Client: Which surface of the target does this binder cover?

Consultant: A mostly helical patch of leucines and aromatic residues, bordered by charged side chains and loops, on a polymerase nucleotidyl transferase domain-containing protein from Sulfolobales. All structures and binding effects here are computed predictions, not experimental measurements.

Client: The target sequence is: MRARNVSDAWKRFSLLSDLLELYKNEETQFKEYVSYLCERNYTVILFGSRARGDYKIYSDYDLLVIGEEMPKLPPTDAIELHFVKKEKLEDKIREFNTIVIDAFYEGKVICDKLNIYEDNKRKVLEKIKGLKRVKEGWVRENQH

The starting 64-residue minibinder is: MSIEEIYEKLKEAFGDSGEKILEAFENGKLTKELIEEVRKKNPDLSDDQVQLRAFKGLVKIYLQ

Predicted structure:
Amino acid sequence: MRARNVSDAWKRFSLLSDLLELYKNEETQFKEYVSYLCERNYTVILFGSRARGDYKIYSDYDLLVIGEEMPKLPPTDAIELHFVKKEKLEDKIREFNTIVIDAFYEGKVICDKLNIYEDNKRKVLEKIKGLKRVKEGWVRENQH
Amino acid sequence: MSIEEIYEKLKEAFGDSGEKILEAFENGKLTKELIEEVRKKNPDLSDDQVQLRAFKGLVKIYLQ
Repeated sequence: MRARNVSDAWKRFSLLSDLLELYKNEETQFKEYVSYLCERNYTVILFGSRARGDYKIYSDYDLLVIGEEMPKLPPTDAIELHFVKKEKLEDKIREFNTIVIDAFYEGKVICDKLNIYEDNKRKVLEKIKGLKRVKEGWVRENQH
Repeated sequence: MSIEEIYEKLKEAFGDSGEKILEAFENGKLTKELIEEVRKKNPDLSDDQVQLRAFKGLVKIYLQ
């Protein structure tokens, strides 16, 4: 790569350093937000790359939040909030809502104040029988 | 934090893509658009904060 002047090099260094600190702050905001939710009547599931363990520092925090009413919005766009009303959860599983299916399949429950996780995990596991997870979603296993 | 430690963390985070992302940010039609969007949504942020958020947005687009 062709070198730029010294001023450009220091600007690159400063920008990258600030970005790393921004990600650190997002992690703190995530922890505070889930703590807030878990003090209230919600079931909170982390899913996506951060639950699987194949995340990068820039990866979003994908949350499924189940409860009676929409919580306050996250403090950062790094948190991708998916809210489901408690009474609609079974419908979402029946419809094969991929967010809900993914969250129960690969997710880590952070808290389960509604005491609904185990029953609905079982329903999701039944729903995905004969399917396998691929990059784009879920596909039928090839039995032949 | 030393320059070497920052470059080590950058390699861990972005792999070989870090230099390409910096070049895209510095050369960028997309960068101008991201900066304008951030400024509209956040009129009270400093120029440096706007630039940082635009850079974060570019990183996400390039590495998703």

Is replacing binder Glu23 and Phe25, both with Gln, favourable for binding? Glu23 has no steady partner, while Phe25 rests on target Leu15.

Consultant: No, it is predicted to be unfavourable. Gln23 stays unengaged and Gln25 only grazes that leucine. Lost hydrophobic cover may be the cost, though neither replacement is isolated. The start remains our baseline, which changes only when a mutant improves on it.

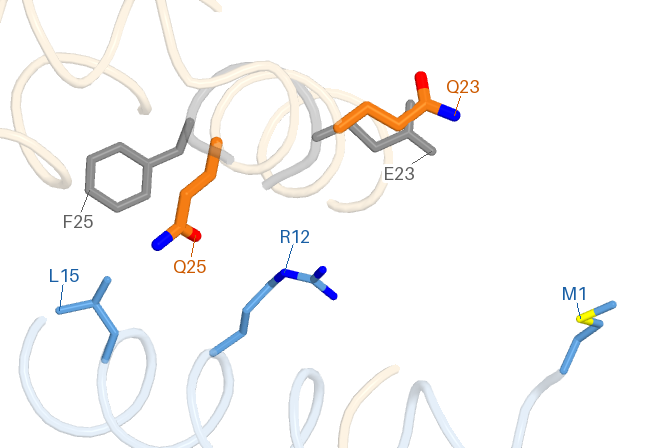
Phe25 to Gln and Glu23 to Gln near target Arg12 and Leu15, with old side chains gray, new ones orange and target residues blue. These views use one predicted model apiece and draw its polar contacts as dashes; the discussion ignores those that don't recur across predictions.

Client: Would Ile3 to Val with Leu52 to Lys make the binder better? Ile3 touches target Trp10 and Phe13; Leu52 meets target Asp18, Leu19 and Leu22.

Consultant: Probably not; it looks far worse, with no reliable bound arrangement predicted. Burying a charge against leucines is a plausible cause, but the valine could contribute.

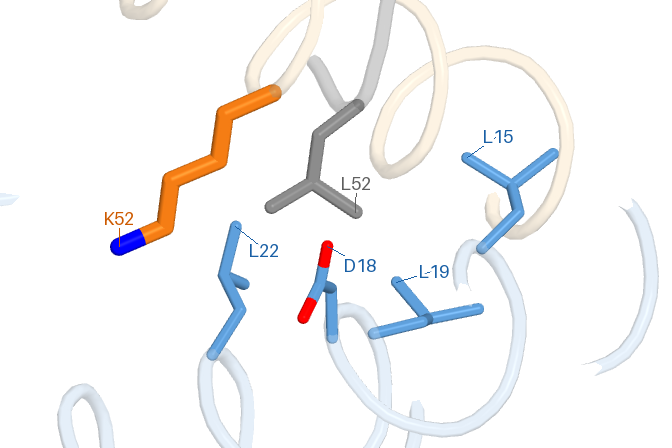
Leu52 to Lys, laid onto the baseline pose, near target Leu15, Asp18, Leu19 and Leu22.

Client: Is binding diminished with Ile6 to Leu, Phe14 to Ser and Leu22 to Ala? On the target, the originals touch Phe13, Tyr58, and Arg12 plus Leu16, respectively.

Consultant: Yes, predicted binding is diminished. The binder shifts: Leu6 meets target Leu16 and Leu20, Ser14 loses steady contact, and Ala22 keeps only target Arg12. Shrinking two hydrophobic side chains probably loosens the fit.

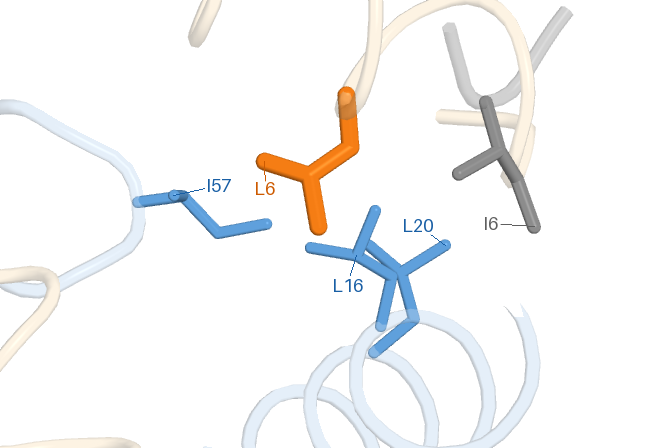
Ile6 to Leu near target Leu16, Leu20 and Ile57, with the old binder laid onto the new pose.

Client: Say we engineer in Glu19 to Phe, Leu22 to Lys and Leu52 to Lys. Glu19 has no steady partner; the leucines cover target Arg12, Leu16, Asp18, Leu19 and Leu22. Gain, loss or no real change?

Consultant: A large predicted loss. No dependable pose emerges. Both mutants carrying Lys52 fare this way, suggesting that charge suits the site poorly, although neither isolates it.

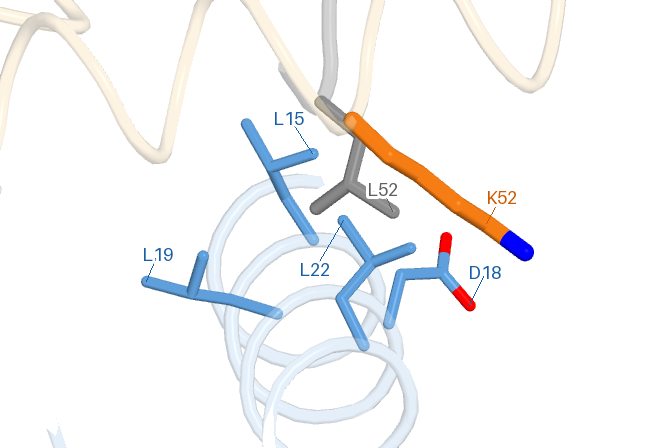
Leu52 to Lys beside target Leu15, Asp18, Leu19 and Leu22.

Client: Verdict on Ile3 to Pro, Ile6 to Val and Ser17 to Lys? Both isoleucines touch target Phe13, Ile3 also meets target Trp10, and Ser17 lacks a steady contact.

Consultant: Neutral, by prediction. Pro3 merely brushes target Phe13, Val6 reaches both it and target Leu16, and Lys17 stays free. Small packing gains and losses may cancel.

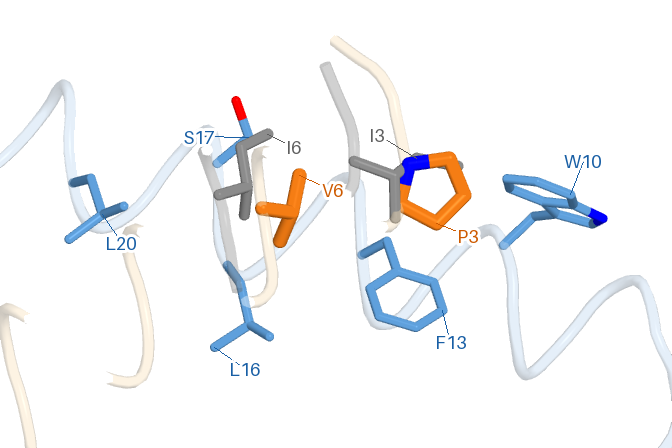
Ile6 to Val and Ile3 to Pro near target Trp10, Phe13 and Leu16.

Client: Are Ile6 to Val, Glu23 to Asp and Gln51 to Arg likely to make the binder stickier? Ile6 contacts target Phe13, Glu23 is unpaired, and Gln51 grazes target Leu15.

Consultant: Yes, it is predicted to be stickier, and all three enter the baseline. Asp23 forms a salt bridge with target Arg12, as does binder Glu19 with target Arg2. Val6 and Arg51 keep their predecessors' contacts. Charge pairing may explain the gain, but no single replacement can take credit.

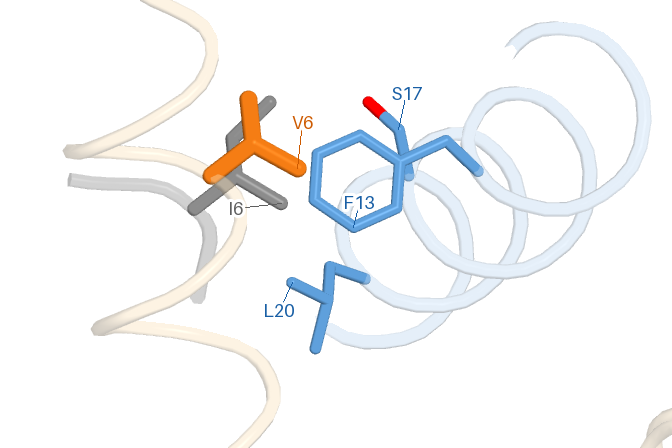
Ile6 to Val beside target Phe13, Ser17 and Leu20.

Client: Is combining Tyr7 to His, Ala13 to Met and Glu19 to Lys favourable? Tyr7 lies against target Phe13, Ala13 skims target Leu20 and Ile57, and Glu19 pairs with target Arg2.

Consultant: No, the prediction is strongly unfavourable. Met13 reaches target Leu19, Leu20, Tyr23 and Ile57, but His7 and Lys19 disengage, and binder Asp23 loses its salt bridge. The target's arginines may repel the lysine; extra packing evidently need not mean a better design.

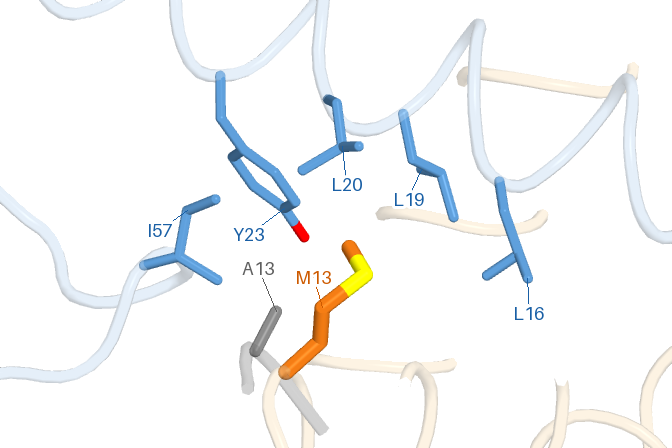
Ala13 to Met among target Leu19, Leu20, Tyr23 and Ile57.

Client: Would Leu22 to Ile, Phe55 to Trp and Leu63 to Pro improve the binder? Leu22 touches target Arg12 and Leu16; Phe55, target Leu15, Leu16 and Leu19; Leu63, target Tyr58.

Consultant: Probably not; it looks far worse, and its predicted placement is uncertain. Tryptophan might crowd the leucines, and proline could disturb the end of the binder's fourth helix.

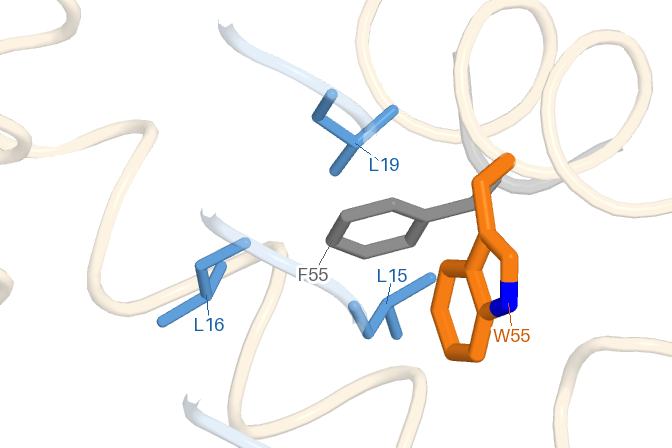
Phe55 to Trp beside target Leu15, Leu16 and Leu19.

Client: Is binding diminished with Ile3 to Pro and Glu33 to Ile? Ile3 rests on target Phe13; Glu33, in the third helix, has no steady target partner.

Consultant: No, predicted binding is enhanced, and both join the baseline. Neither new residue holds a steady contact here, so the contacts leave this gain unexplained.

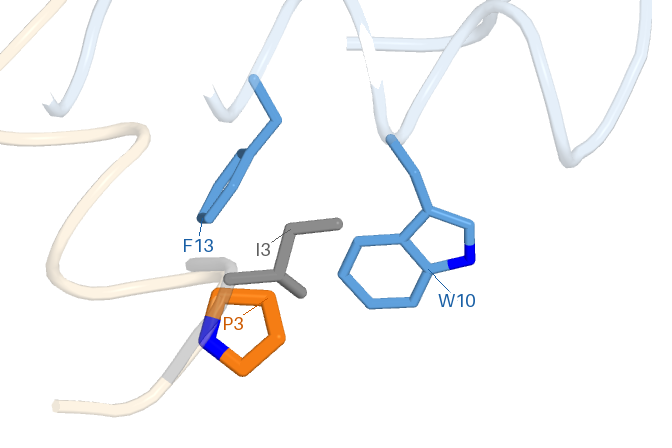
Ile3 to Pro near target Trp10 and Phe13.

Client: Say we change only binder Lys56 to Gly. The lysine lies along target Leu19 and Leu22 and forms salt bridges with target Glu26 and Asp77. Gain, loss or no real change?

Consultant: A large computed loss. Gly56 only brushes target Leu19 and Tyr23. Lysine seems to serve twice, its hydrocarbon stem covering leucines while its charged tip pairs with acids. Glycine does neither and may also weaken the helix.

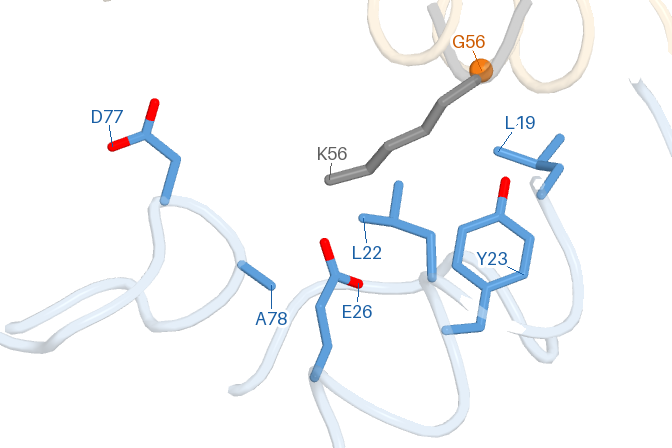
Lys56 to Gly near target Leu19, Leu22, Glu26 and Asp77.

Client: Verdict on Leu10 to Phe with Phe55 to Lys? Leu10 touches target Leu16 and Leu20; Phe55 covers target Leu15, Leu16 and Leu19.

Consultant: Severely detrimental in the prediction, which yields no trustworthy pose. Trading an aromatic ring for a charge amid leucines is my main suspect, though the replacements come together.

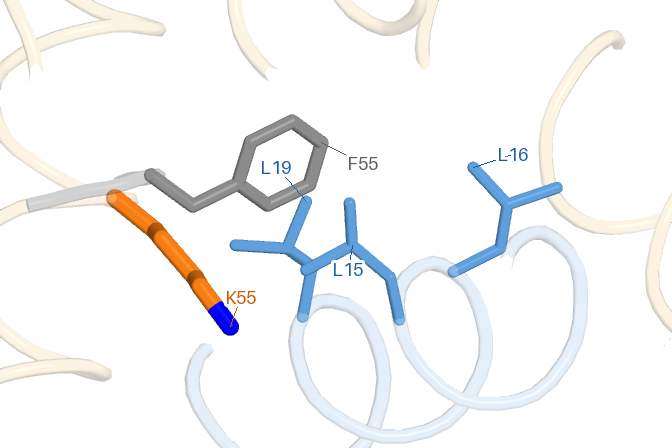
Phe55 to Lys beside target Leu15, Leu16 and Leu19.

Client: Is Gly18 to Leu likely to make the binder stickier? This second-helix glycine makes no steady target contact.

Consultant: Yes, it is expected to be stickier, and Leu18 joins the baseline. It settles against target Leu16, which binder Val6 now reaches too. Leucine probably fills unused hydrophobic space, and it generally favours helices more than glycine does.

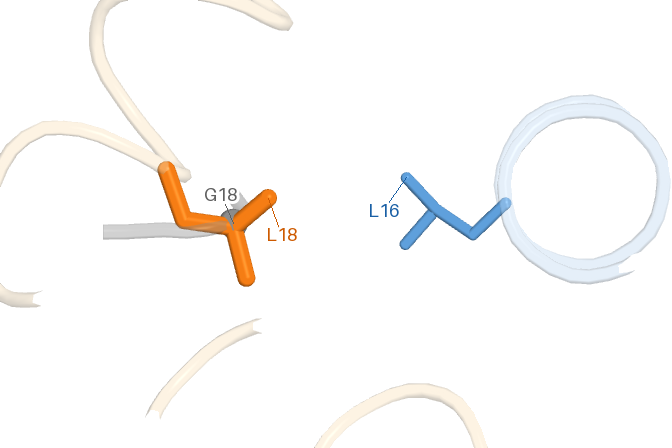
Gly18 to Leu beside target Leu16.

Client: Is Ala13 to Asp with Glu26 to Phe a favourable change? Ala13 skims target Lys56, Ile57 and Tyr58, and binder Glu26 pairs with target Arg12.

Consultant: Neither favourable nor harmful, as modelled. Asp13 meets target Lys56 and hydrogen-bonds to the backbone of target Ile57. Phe26 lies against target Lys11, Arg12 and Leu15, but binder positions 23 and 26 lose their salt bridges, perhaps offsetting the gains.

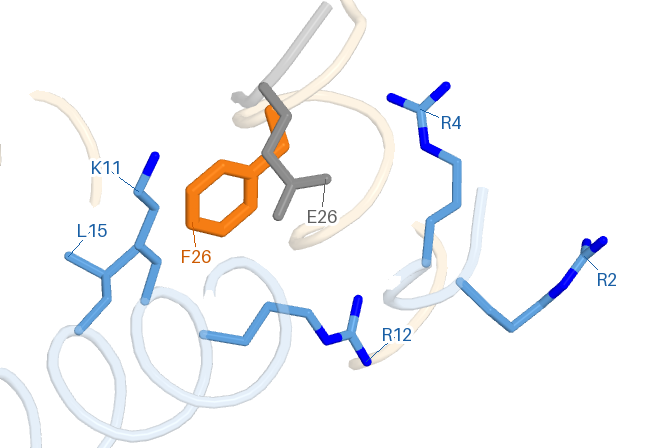
Glu26 to Phe near target Lys11, Arg12 and Leu15.

Client: Is binding diminished in the Leu18 to Phe mutant? The leucine sits against target Leu16.

Consultant: Yes, computed binding is diminished. Phe18 keeps that contact, but binder Leu22 comes off target Leu16, and binder Asp23 parts from target Arg12. The ring may be too bulky for its neighbours, making leucine a better size than either glycine or phenylalanine.

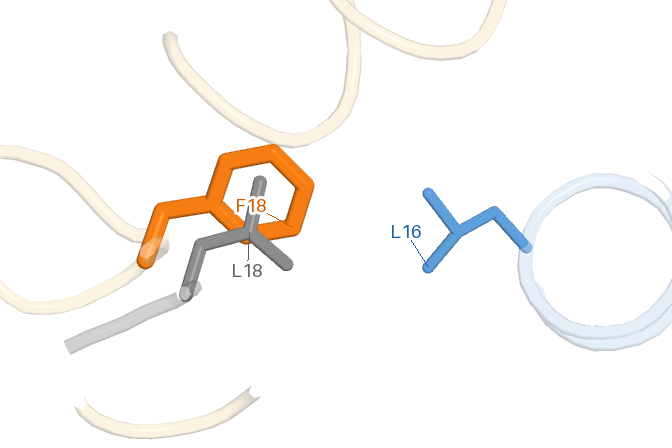
Leu18 to Phe beside target Leu16.

Client: Say we introduce Leu10 to Phe, Ser17 to Lys and Lys20 to Pro. Only Leu10 has steady partners, target Leu16 and Leu20. Gain, loss or no real change?

Consultant: No real change is predicted. Phe10 adds target Leu19 and Tyr23, while binder Phe14 loses target Leu19, possibly an even trade. This tolerance strengthens the suspicion that Lys55 causes the trouble when paired with Phe10.

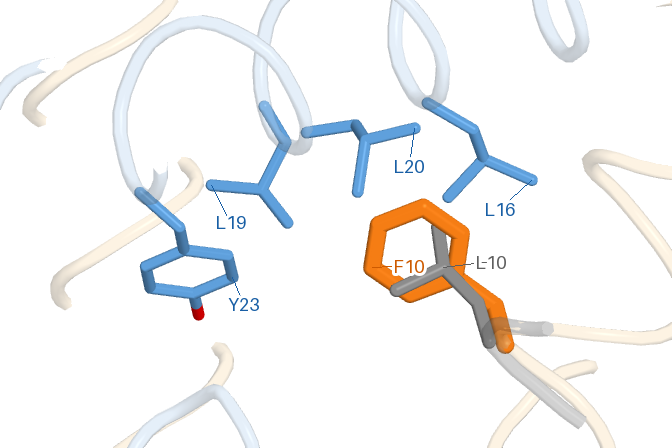
Leu10 to Phe among target Leu16, Leu19, Leu20 and Tyr23.

Client: Verdict on Leu10 to Asp with Leu22 to Ile? Both leucines touch target Leu16; the first also meets target Leu20, the second target Arg12.

Consultant: Highly detrimental, as computed. The binder moves, with Asp10 meeting target Lys56 and the backbone of target Ile57, and Ile22 keeping only target Arg12. Aspartate probably favours polar surroundings over burial among leucines, though the isoleucine may contribute.

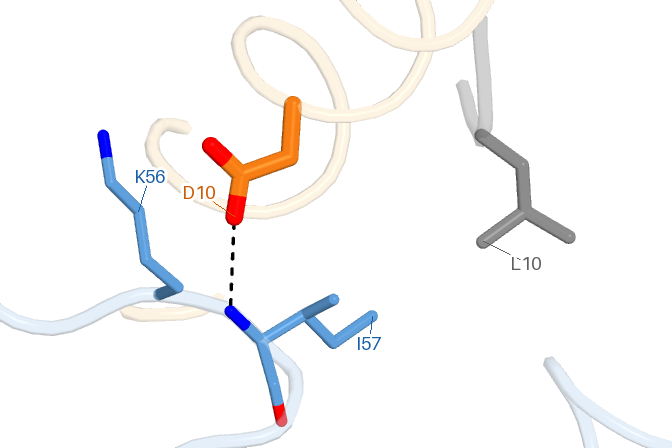
Leu10 to Asp near target Lys56 and Ile57, with the old binder laid onto the new pose.

Client: Are Pro3 to Lys, Glu26 to Pro and Phe55 to Tyr likely to make the binder stickier? In this baseline, Pro3 touches target Phe13, Glu26 pairs with target Arg12, and Phe55 covers target Leu15, Leu16 and Leu19.

Consultant: No, it is predicted to be far less sticky. Lys3 meets target Trp10, Pro26 loses the salt bridge, and Tyr55 loses target Leu16. Proline may distort the second helix, and tyrosine's hydroxyl may be costly to bury.

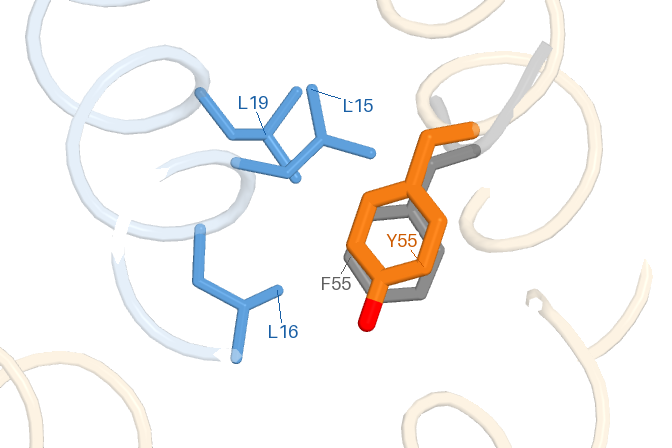
Phe55 to Tyr beside target Leu15, Leu16 and Leu19.

Client: Would Phe14 to Ser alone make the binder better? The ring contacts target Leu19 and Tyr58.

Consultant: Probably not; the prediction looks worse. Ser14 holds no steady contact, and although binder Ala13 now touches target Tyr58, its methyl group seems a poor substitute for the ring.

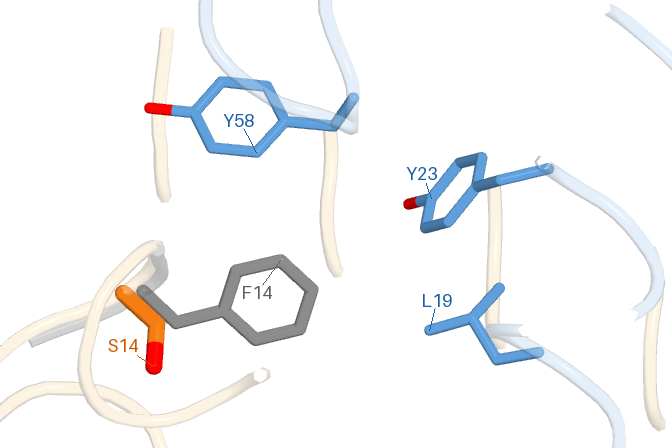
Phe14 to Ser near target Leu19, Tyr23 and Tyr58.

Client: Which design comes out best overall?

Consultant: The one carrying Ile3 to Pro, Ile6 to Val, Gly18 to Leu, Glu23 to Asp, Glu33 to Ile and Gln51 to Arg. It is predicted to be far better than the start, with a confidently modelled interface.

Its sequence is: MSPEEVYEKLKEAFGDSLEKILDAFENGKLTKILIEEVRKKNPDLSDDQVRLRAFKGLVKIYLQ

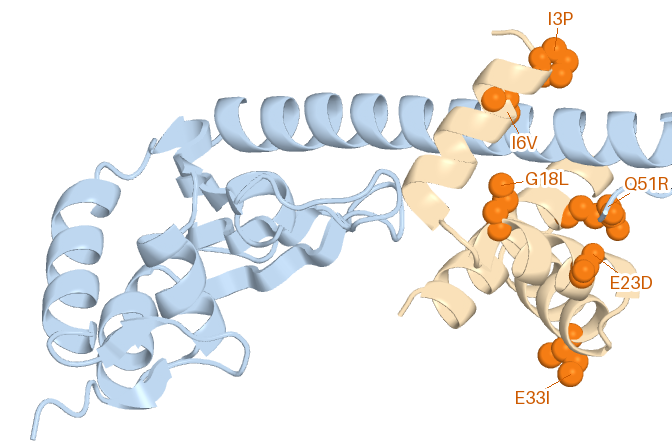
The whole final complex, with the target pale blue, the binder pale orange and side chains differing from the start as orange spheres.

Client: What does this target want from a binder?

Consultant: The predictions favour hydrophobic cover over target Leu15, Leu16, Leu19, Leu20 and Leu22, supplied by binder Leu10, Phe14, Leu18, Leu22, Phe25, Leu52 and Phe55. Around that patch they favour complementary charges: binder acids at 19, 23 and 26 facing target Arg2 and Arg12, and binder Lys56 reaching target Glu26 and Asp77.

Single replacements give the clearest evidence, supporting a large hydrophobic residue at binder position 14, a medium one at 18 and lysine at 56. Combined replacements argue, less directly, against charge at 10, 52 or 55, a larger or more polar ring at 55, a positive residue at 19, and proline at 26 or 63.